Mutating a minibinder against ribosomal protein uS17

Target, small ribosomal subunit protein uS17: MSQRGNRKTQVGVVVSDKMDKTVVVRVSHLVKHPVYNKYIKRSVKYKAHDTDNSCKTGDRVLIVETRPLSKDKRWKVRQIIDRVE

Starting minibinder: SNEEEVDREMREEELLFRLLRNLERLQRLLRAIERFGERHKIREAERTMRRIKRVAERLKKVRTKDVRKDFKGAQAVIRKLDRRLRRAKAQ

In silico complex, binder last:
Amino acid sequence: MSQRGNRKTQVGVVVSDKMDKTVVVRVSHLVKHPVYNKYIKRSVKYKAHDTDNSCKTGDRVLIVETRPLSKDKRWKVRQIIDRVE
Amino acid sequence: SNEEEVDREMREEELLFRLLRNLERLQRLLRAIERFGERHKIREAERTMRRIKRVAERLKKVRTKDVRKDFKGAQAVIRKLDRRLRRAKAQ
């Protein structure tokens, strides 16, 4: 079993909840560009395991890095931080 | 749909980062030419500027507000690097 204390976490917004036990989460972060000398927003999509199918599009979630659950799914939803109304 | 809108926004973000990567490449090439006399790199710098201009034309049509704002700021950098390239070619 991998040691949980060293796993990466990300906070993002669910952008797709159409798949069984799988959500797509958009994570945005700031990247500093050396030529422009400014922080620029960049987004990445991650597939995350949603064991209970509990996440809905628009929810803000905490995802944690895990063993590969499939070819493209290496994250798991740990917590729903904010539900969309 | 929300998913389609997010996909468009992310494609526009990626287009912006393509511009920025090419600006970084051009700056490296110009530095090599200007500081170390590596004039054989002028052709690569010209190709890079052409890519920058093509990407910039596409960025003029983007709708995402954050991308538009950052592109507007990058246009000054494009003009500066274009002037440096023209100067290097004239030497």

The site lies along the target's strands and adjoining loops. It combines basic target residues (K18, R26, K41, R42, K45) with a largely hydrophobic target patch (V31, H33, V35, Y36, I40), and the binder meets it with helices 1 and 3. All structures here are computed, and every change in binding is a prediction rather than a measurement.

Each design is made from, and compared with, the running best, initially the starting sequence. Residues belong to the binder unless marked as the target's.

How does a design with M10Y and E24Q fare?

Prediction: It underperforms badly in silico. M10 rests against target R26, S43, V44 and K45, and E24 against target V35, but the mutant cannot be placed reliably. A rigid ring may be too bulky for the methionine's space.

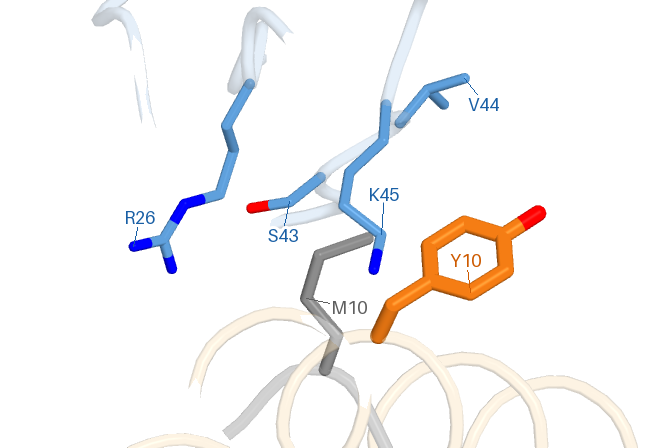
M10Y beside target R26, S43, V44 and K45, with the old side chain gray, the new one orange and target residues blue. In every panel, a dashed line is a polar contact in that particular model; the discussion ignores those that don't recur across predictions.

What do E14W and D66W do?

Prediction: This design also underperforms by far in silico, with no dependable binding mode. Tryptophan cannot replace the salt bridge from E14 to target R42, and D66W removes an acid near target K41.

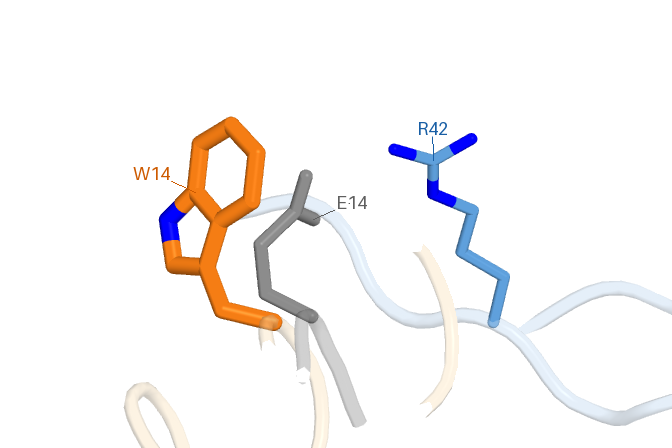
E14W near target R42, overlaid on the earlier pose.

What follows from R28S and K72R?

Prediction: The pair underperforms in silico. Neither position steadily touches the target before or after, so contacts do not explain the result.

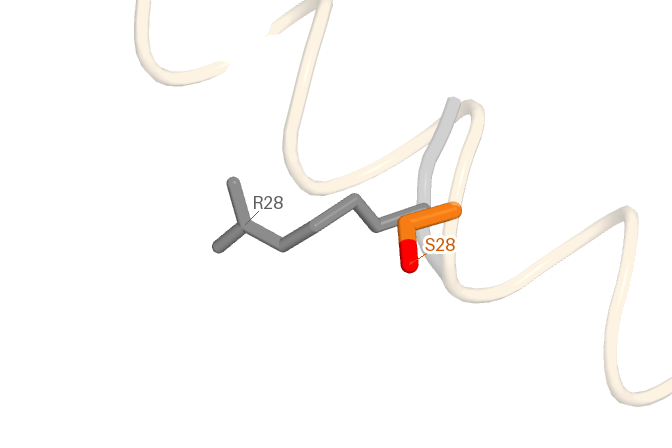
R28S, with no target residue close enough to draw.

How do E3H and D70Y compare with the running best?

Prediction: They underperform heavily in silico, leaving the placement uncertain. E3 pairs with target K18, while D70 pairs with target K38 and touches target Y36 and I40. Losing two salt bridges is a plausible cause.

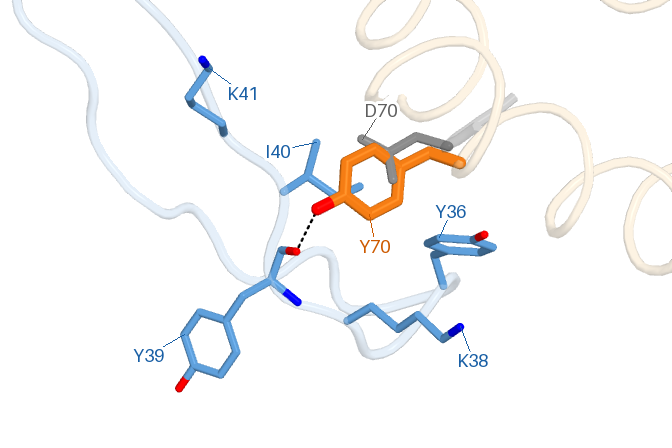
D70Y among target Y36, K38, Y39, I40 and K41.

What about D7E with D70R?

Prediction: In silico, the design underperforms by a wide margin and finds no reliable fit. Glutamate could in principle keep D7's salt bridge to target K45, so suspicion falls on the charge reversal beside target K38.

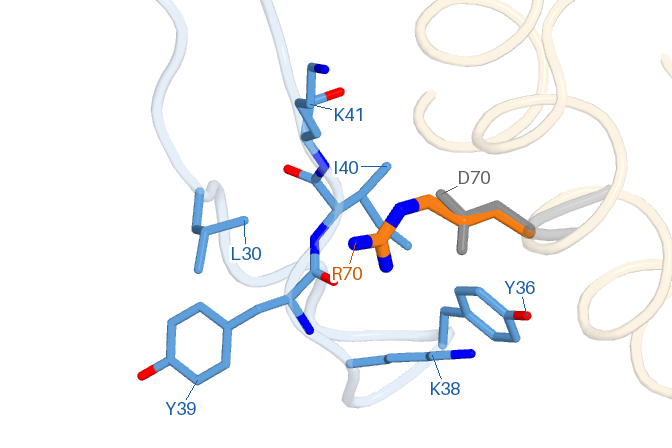
D70R overlaid on the earlier pose, near target Y36, K38 and I40.

What happens with V6A and E14D?

Prediction: The design outperforms the start in silico and becomes the running best. V6 touches target V15 and R26, whereas A6 touches only the valine; D14 keeps the salt bridge to target R42. N2 now meets target T57, and E3 lies against target V15, forming a backbone-to-backbone hydrogen bond. Shorter side chains may let the helix settle closer, though neither mutation can be credited alone.

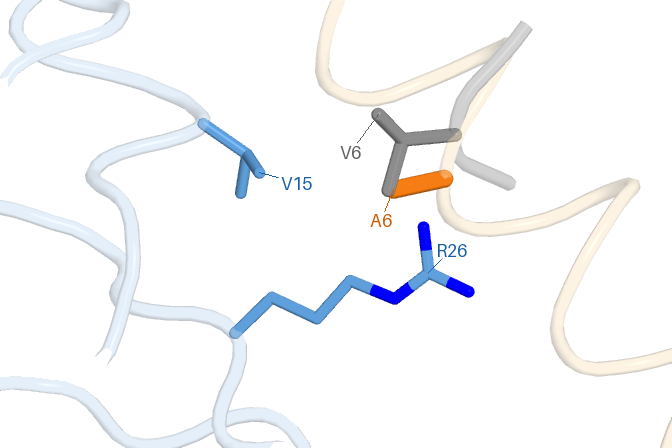
V6A beside target V15 and R26.

How do A6I and D66G fare?

Prediction: Together they underperform in silico. I6 reaches target R26 as valine did, and the new contacts of N2 and E3 disappear, suggesting that branching here props the helix away. G66 also gives up a salt bridge to target K41.

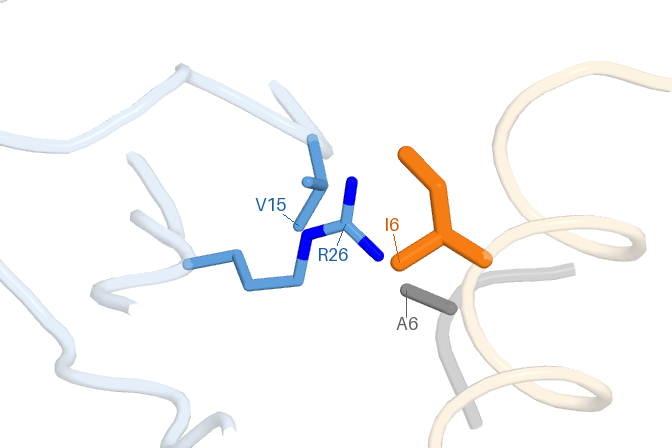
A6I beside target V15 and R26.

What is the effect of E3R and E24N?

Prediction: The design underperforms severely in silico, and its position is unresolved. In the running best, E3 pairs with target K45 and E24 touches target V35. Arginine probably turns that attraction into repulsion.

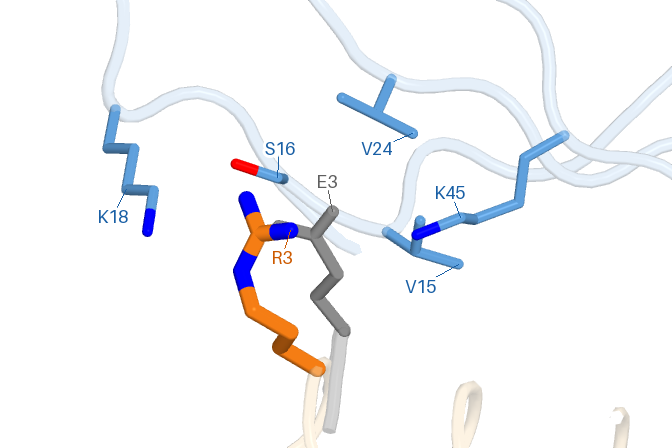
E3R overlaid on the earlier pose, near target V15, K18 and K45.

What do D14E and F17M bring?

Prediction: They underperform greatly in silico, without a trustworthy pose. D14E merely restores the starting glutamate, which also pairs with target R42. The likelier cost is losing the F17 ring, which covers target V31, I40 and R42.

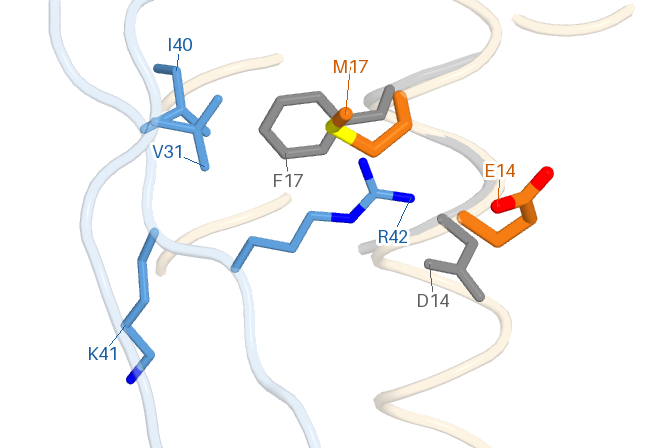
F17M and D14E overlaid on the earlier pose, near target V31, I40 and R42.

How does E9R with D14P turn out?

Prediction: It underperforms sharply in silico, and no clear arrangement emerges. The acids paired with target R26 and R42 are both gone, and proline may also distort helix 1.

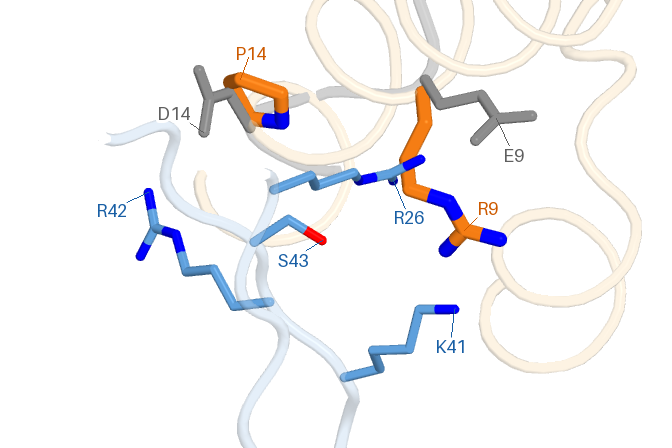
E9R and D14P overlaid on the earlier pose, near target R26 and R42.

What about M10I and Q27R?

Prediction: This design outperforms the running best in silico, and both mutations carry forward. I10 keeps methionine's contacts with target S43, V44 and K45, R27 keeps glutamine's with target V35, and L20 gains target Y36. Compact isoleucine may suit the strand surface, but the similar contacts leave the cause open.

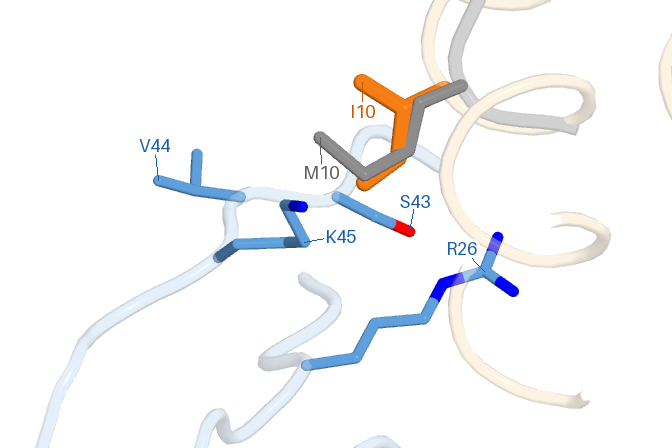
M10I beside target R26, S43, V44 and K45.

What follows from E3L and R21A?

Prediction: The design underperforms by far in silico. L3 loses all of E3's contacts, including the backbone hydrogen bond to target V15 and the salt bridge to target K45. Any relief from removing R21's positive charge near target R42 appears too small to compensate.

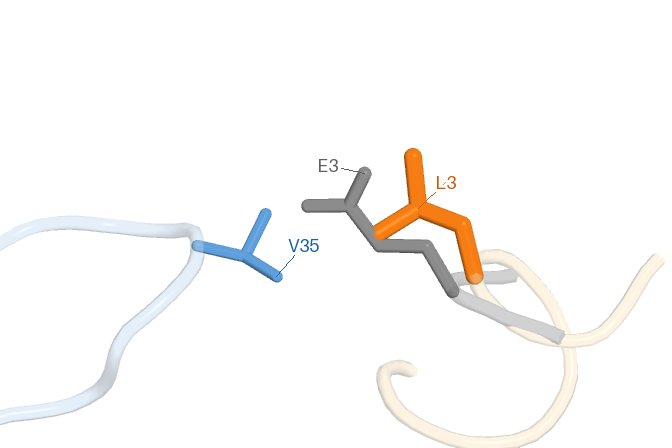
E3L with target V35, the old binder overlaid on the new pose.

How do E9K and E13A fare?

Prediction: In silico they underperform badly, leaving the pose in doubt. Both glutamates pair with target R26, and E13 also hydrogen-bonds to the backbone and side chain of target S43. Lysine likely repels the arginine, while alanine's side chain cannot make these bonds.

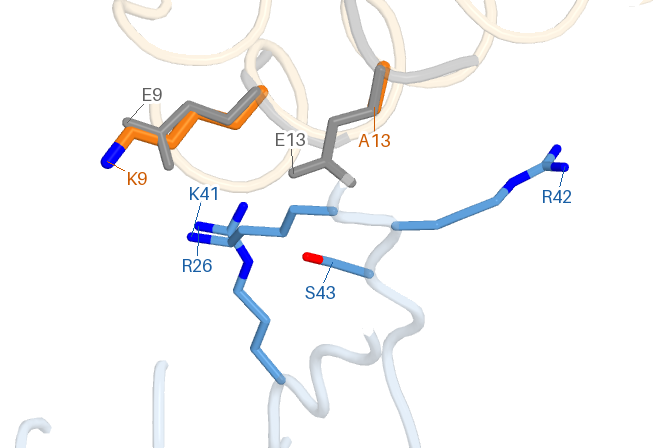
E13A and E9K overlaid on the earlier pose, near target R26 and S43.

What do E24S and A74L do?

Prediction: The design outperforms the running best in silico and replaces it. E24 leans on target V35, whereas S24 only grazes it; L74, like alanine, meets target Y36. L20 trades target Y36 for target I40, and the backbone hydrogen bonds from positions 70 and 74 to target Y36 disappear. Better hydrophobic packing may outweigh those losses, though the mutations' shares are unknown.

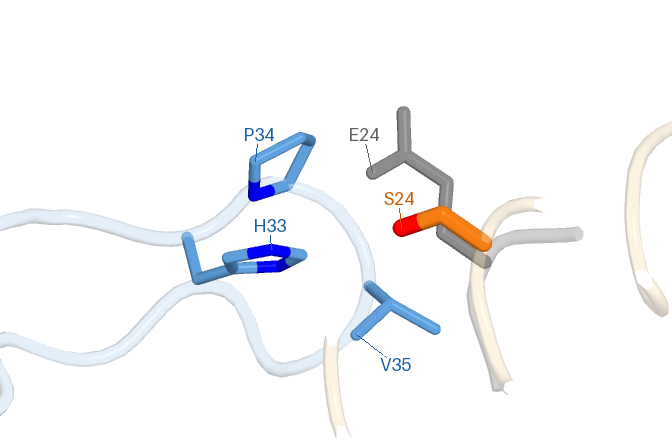
E24S beside target H33, P34 and V35.

What happens with D7W and L74V?

Prediction: The pair underperforms heavily in silico and cannot be positioned with confidence. Tryptophan removes the acid paired with target K45, and valine may reach target Y36 less well than leucine.

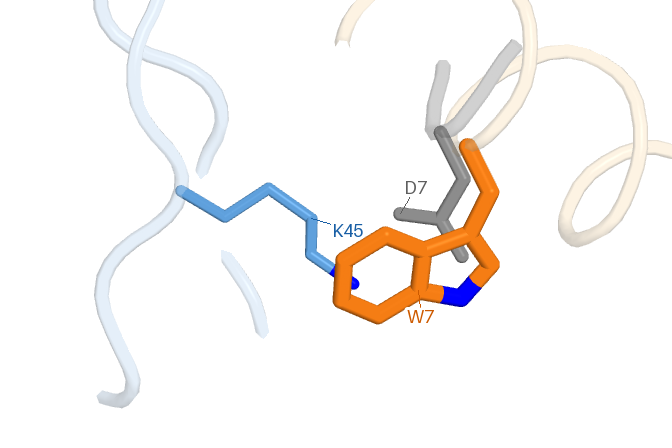
D7W near target K45, overlaid on the earlier pose.

How does E13R with D70I compare?

Prediction: It underperforms in silico. R13 abandons target R26 and S43 for a hydrogen bond to the backbone of target K41, close to that lysine's like charge. I70 keeps target I40 and adds target Y36, but E3, E9 and L20 each lose packing. The disrupted polar network probably dominates.

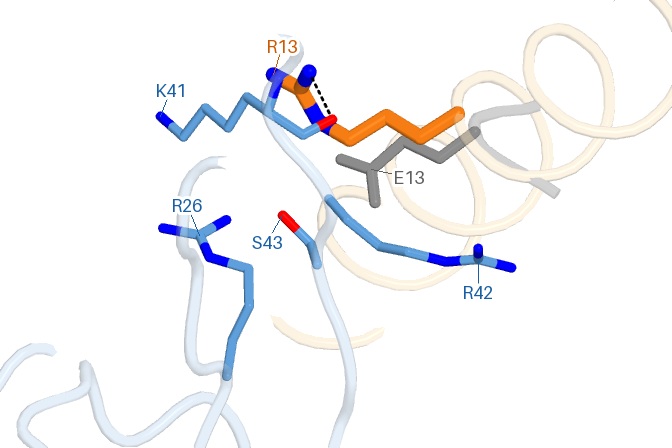
E13R among target R26, K41, R42 and S43.

What is the effect of F17M and F36E?

Prediction: The design underperforms greatly in silico. The binder shifts, and M17 touches target S28 instead of target V31, I40 and R42, again suggesting that the ring anchors the helix. Position 36 makes no steady target contact, though glutamate there could disturb the binder's fold.

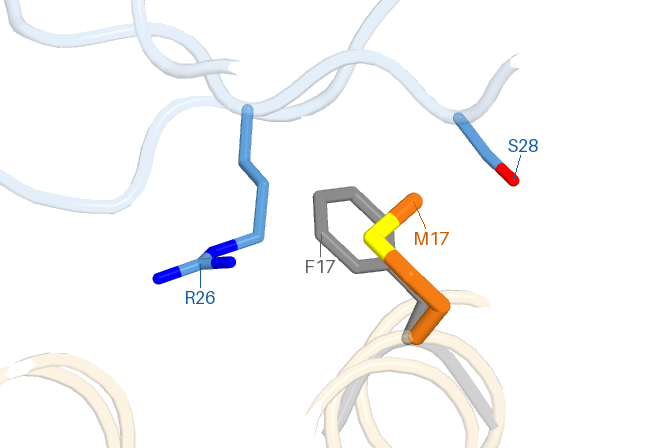
F17M with target R26 and S28, the old binder overlaid on the new pose.

What about F17Y and V77W?

Prediction: In silico, this pair underperforms. Y17 keeps target I40 and R42 but loses target V31, perhaps because its hydroxyl suits the nonpolar patch poorly. V77 only skims target V35, while W77 lies against target Y36. Elsewhere, E13 loses packing against target S43, and L23 against target V35.

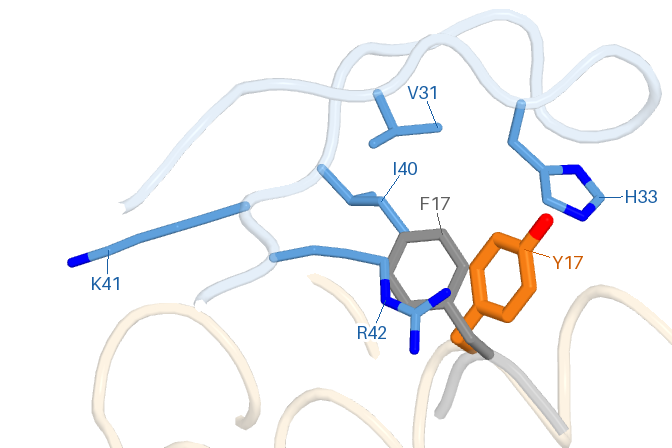
F17Y among target V31, H33, I40, K41 and R42.

The overall best design carries V6A, M10I, E14D, E24S, Q27R and A74L. It far outperforms the start in silico, with a confidently predicted interface.

Final sequence: SNEEEADREIREEDLLFRLLRNLSRLRRLLRAIERFGERHKIREAERTMRRIKRVAERLKKVRTKDVRKDFKGLQAVIRKLDRRLRRAKAQ

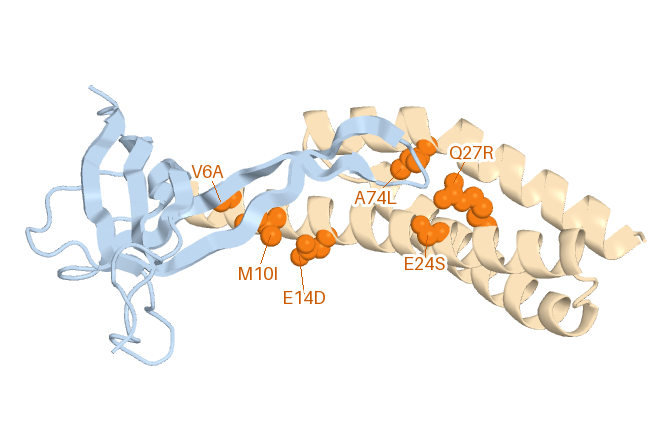
The final complex, with the target pale blue, the binder pale orange and side chains that differ from the start as orange spheres.

The predictions favor an acidic face on helix 1: E3 and D7 for target K45, E9 and E13 for target R26, and D14 for target R42. E3 and E13 also hydrogen-bond to the target's strands, and D66 on helix 3 pairs with target K41.

Although mutations come in pairs, the results point to a small residue at position 6, an aliphatic one at 10, and phenylalanine at 17 over target V31 and I40. The favored design meets target H33, V35 and Y36 with leucines at 20, 23 and 74, alongside a small S24 and an R27 that hydrogen-bonds to the backbone of target P34. The predictions argue against swapping the interface acids for basic or bulky hydrophobic residues, putting proline in helix 1, crowding positions 6 and 10, and replacing F17 with methionine or tyrosine.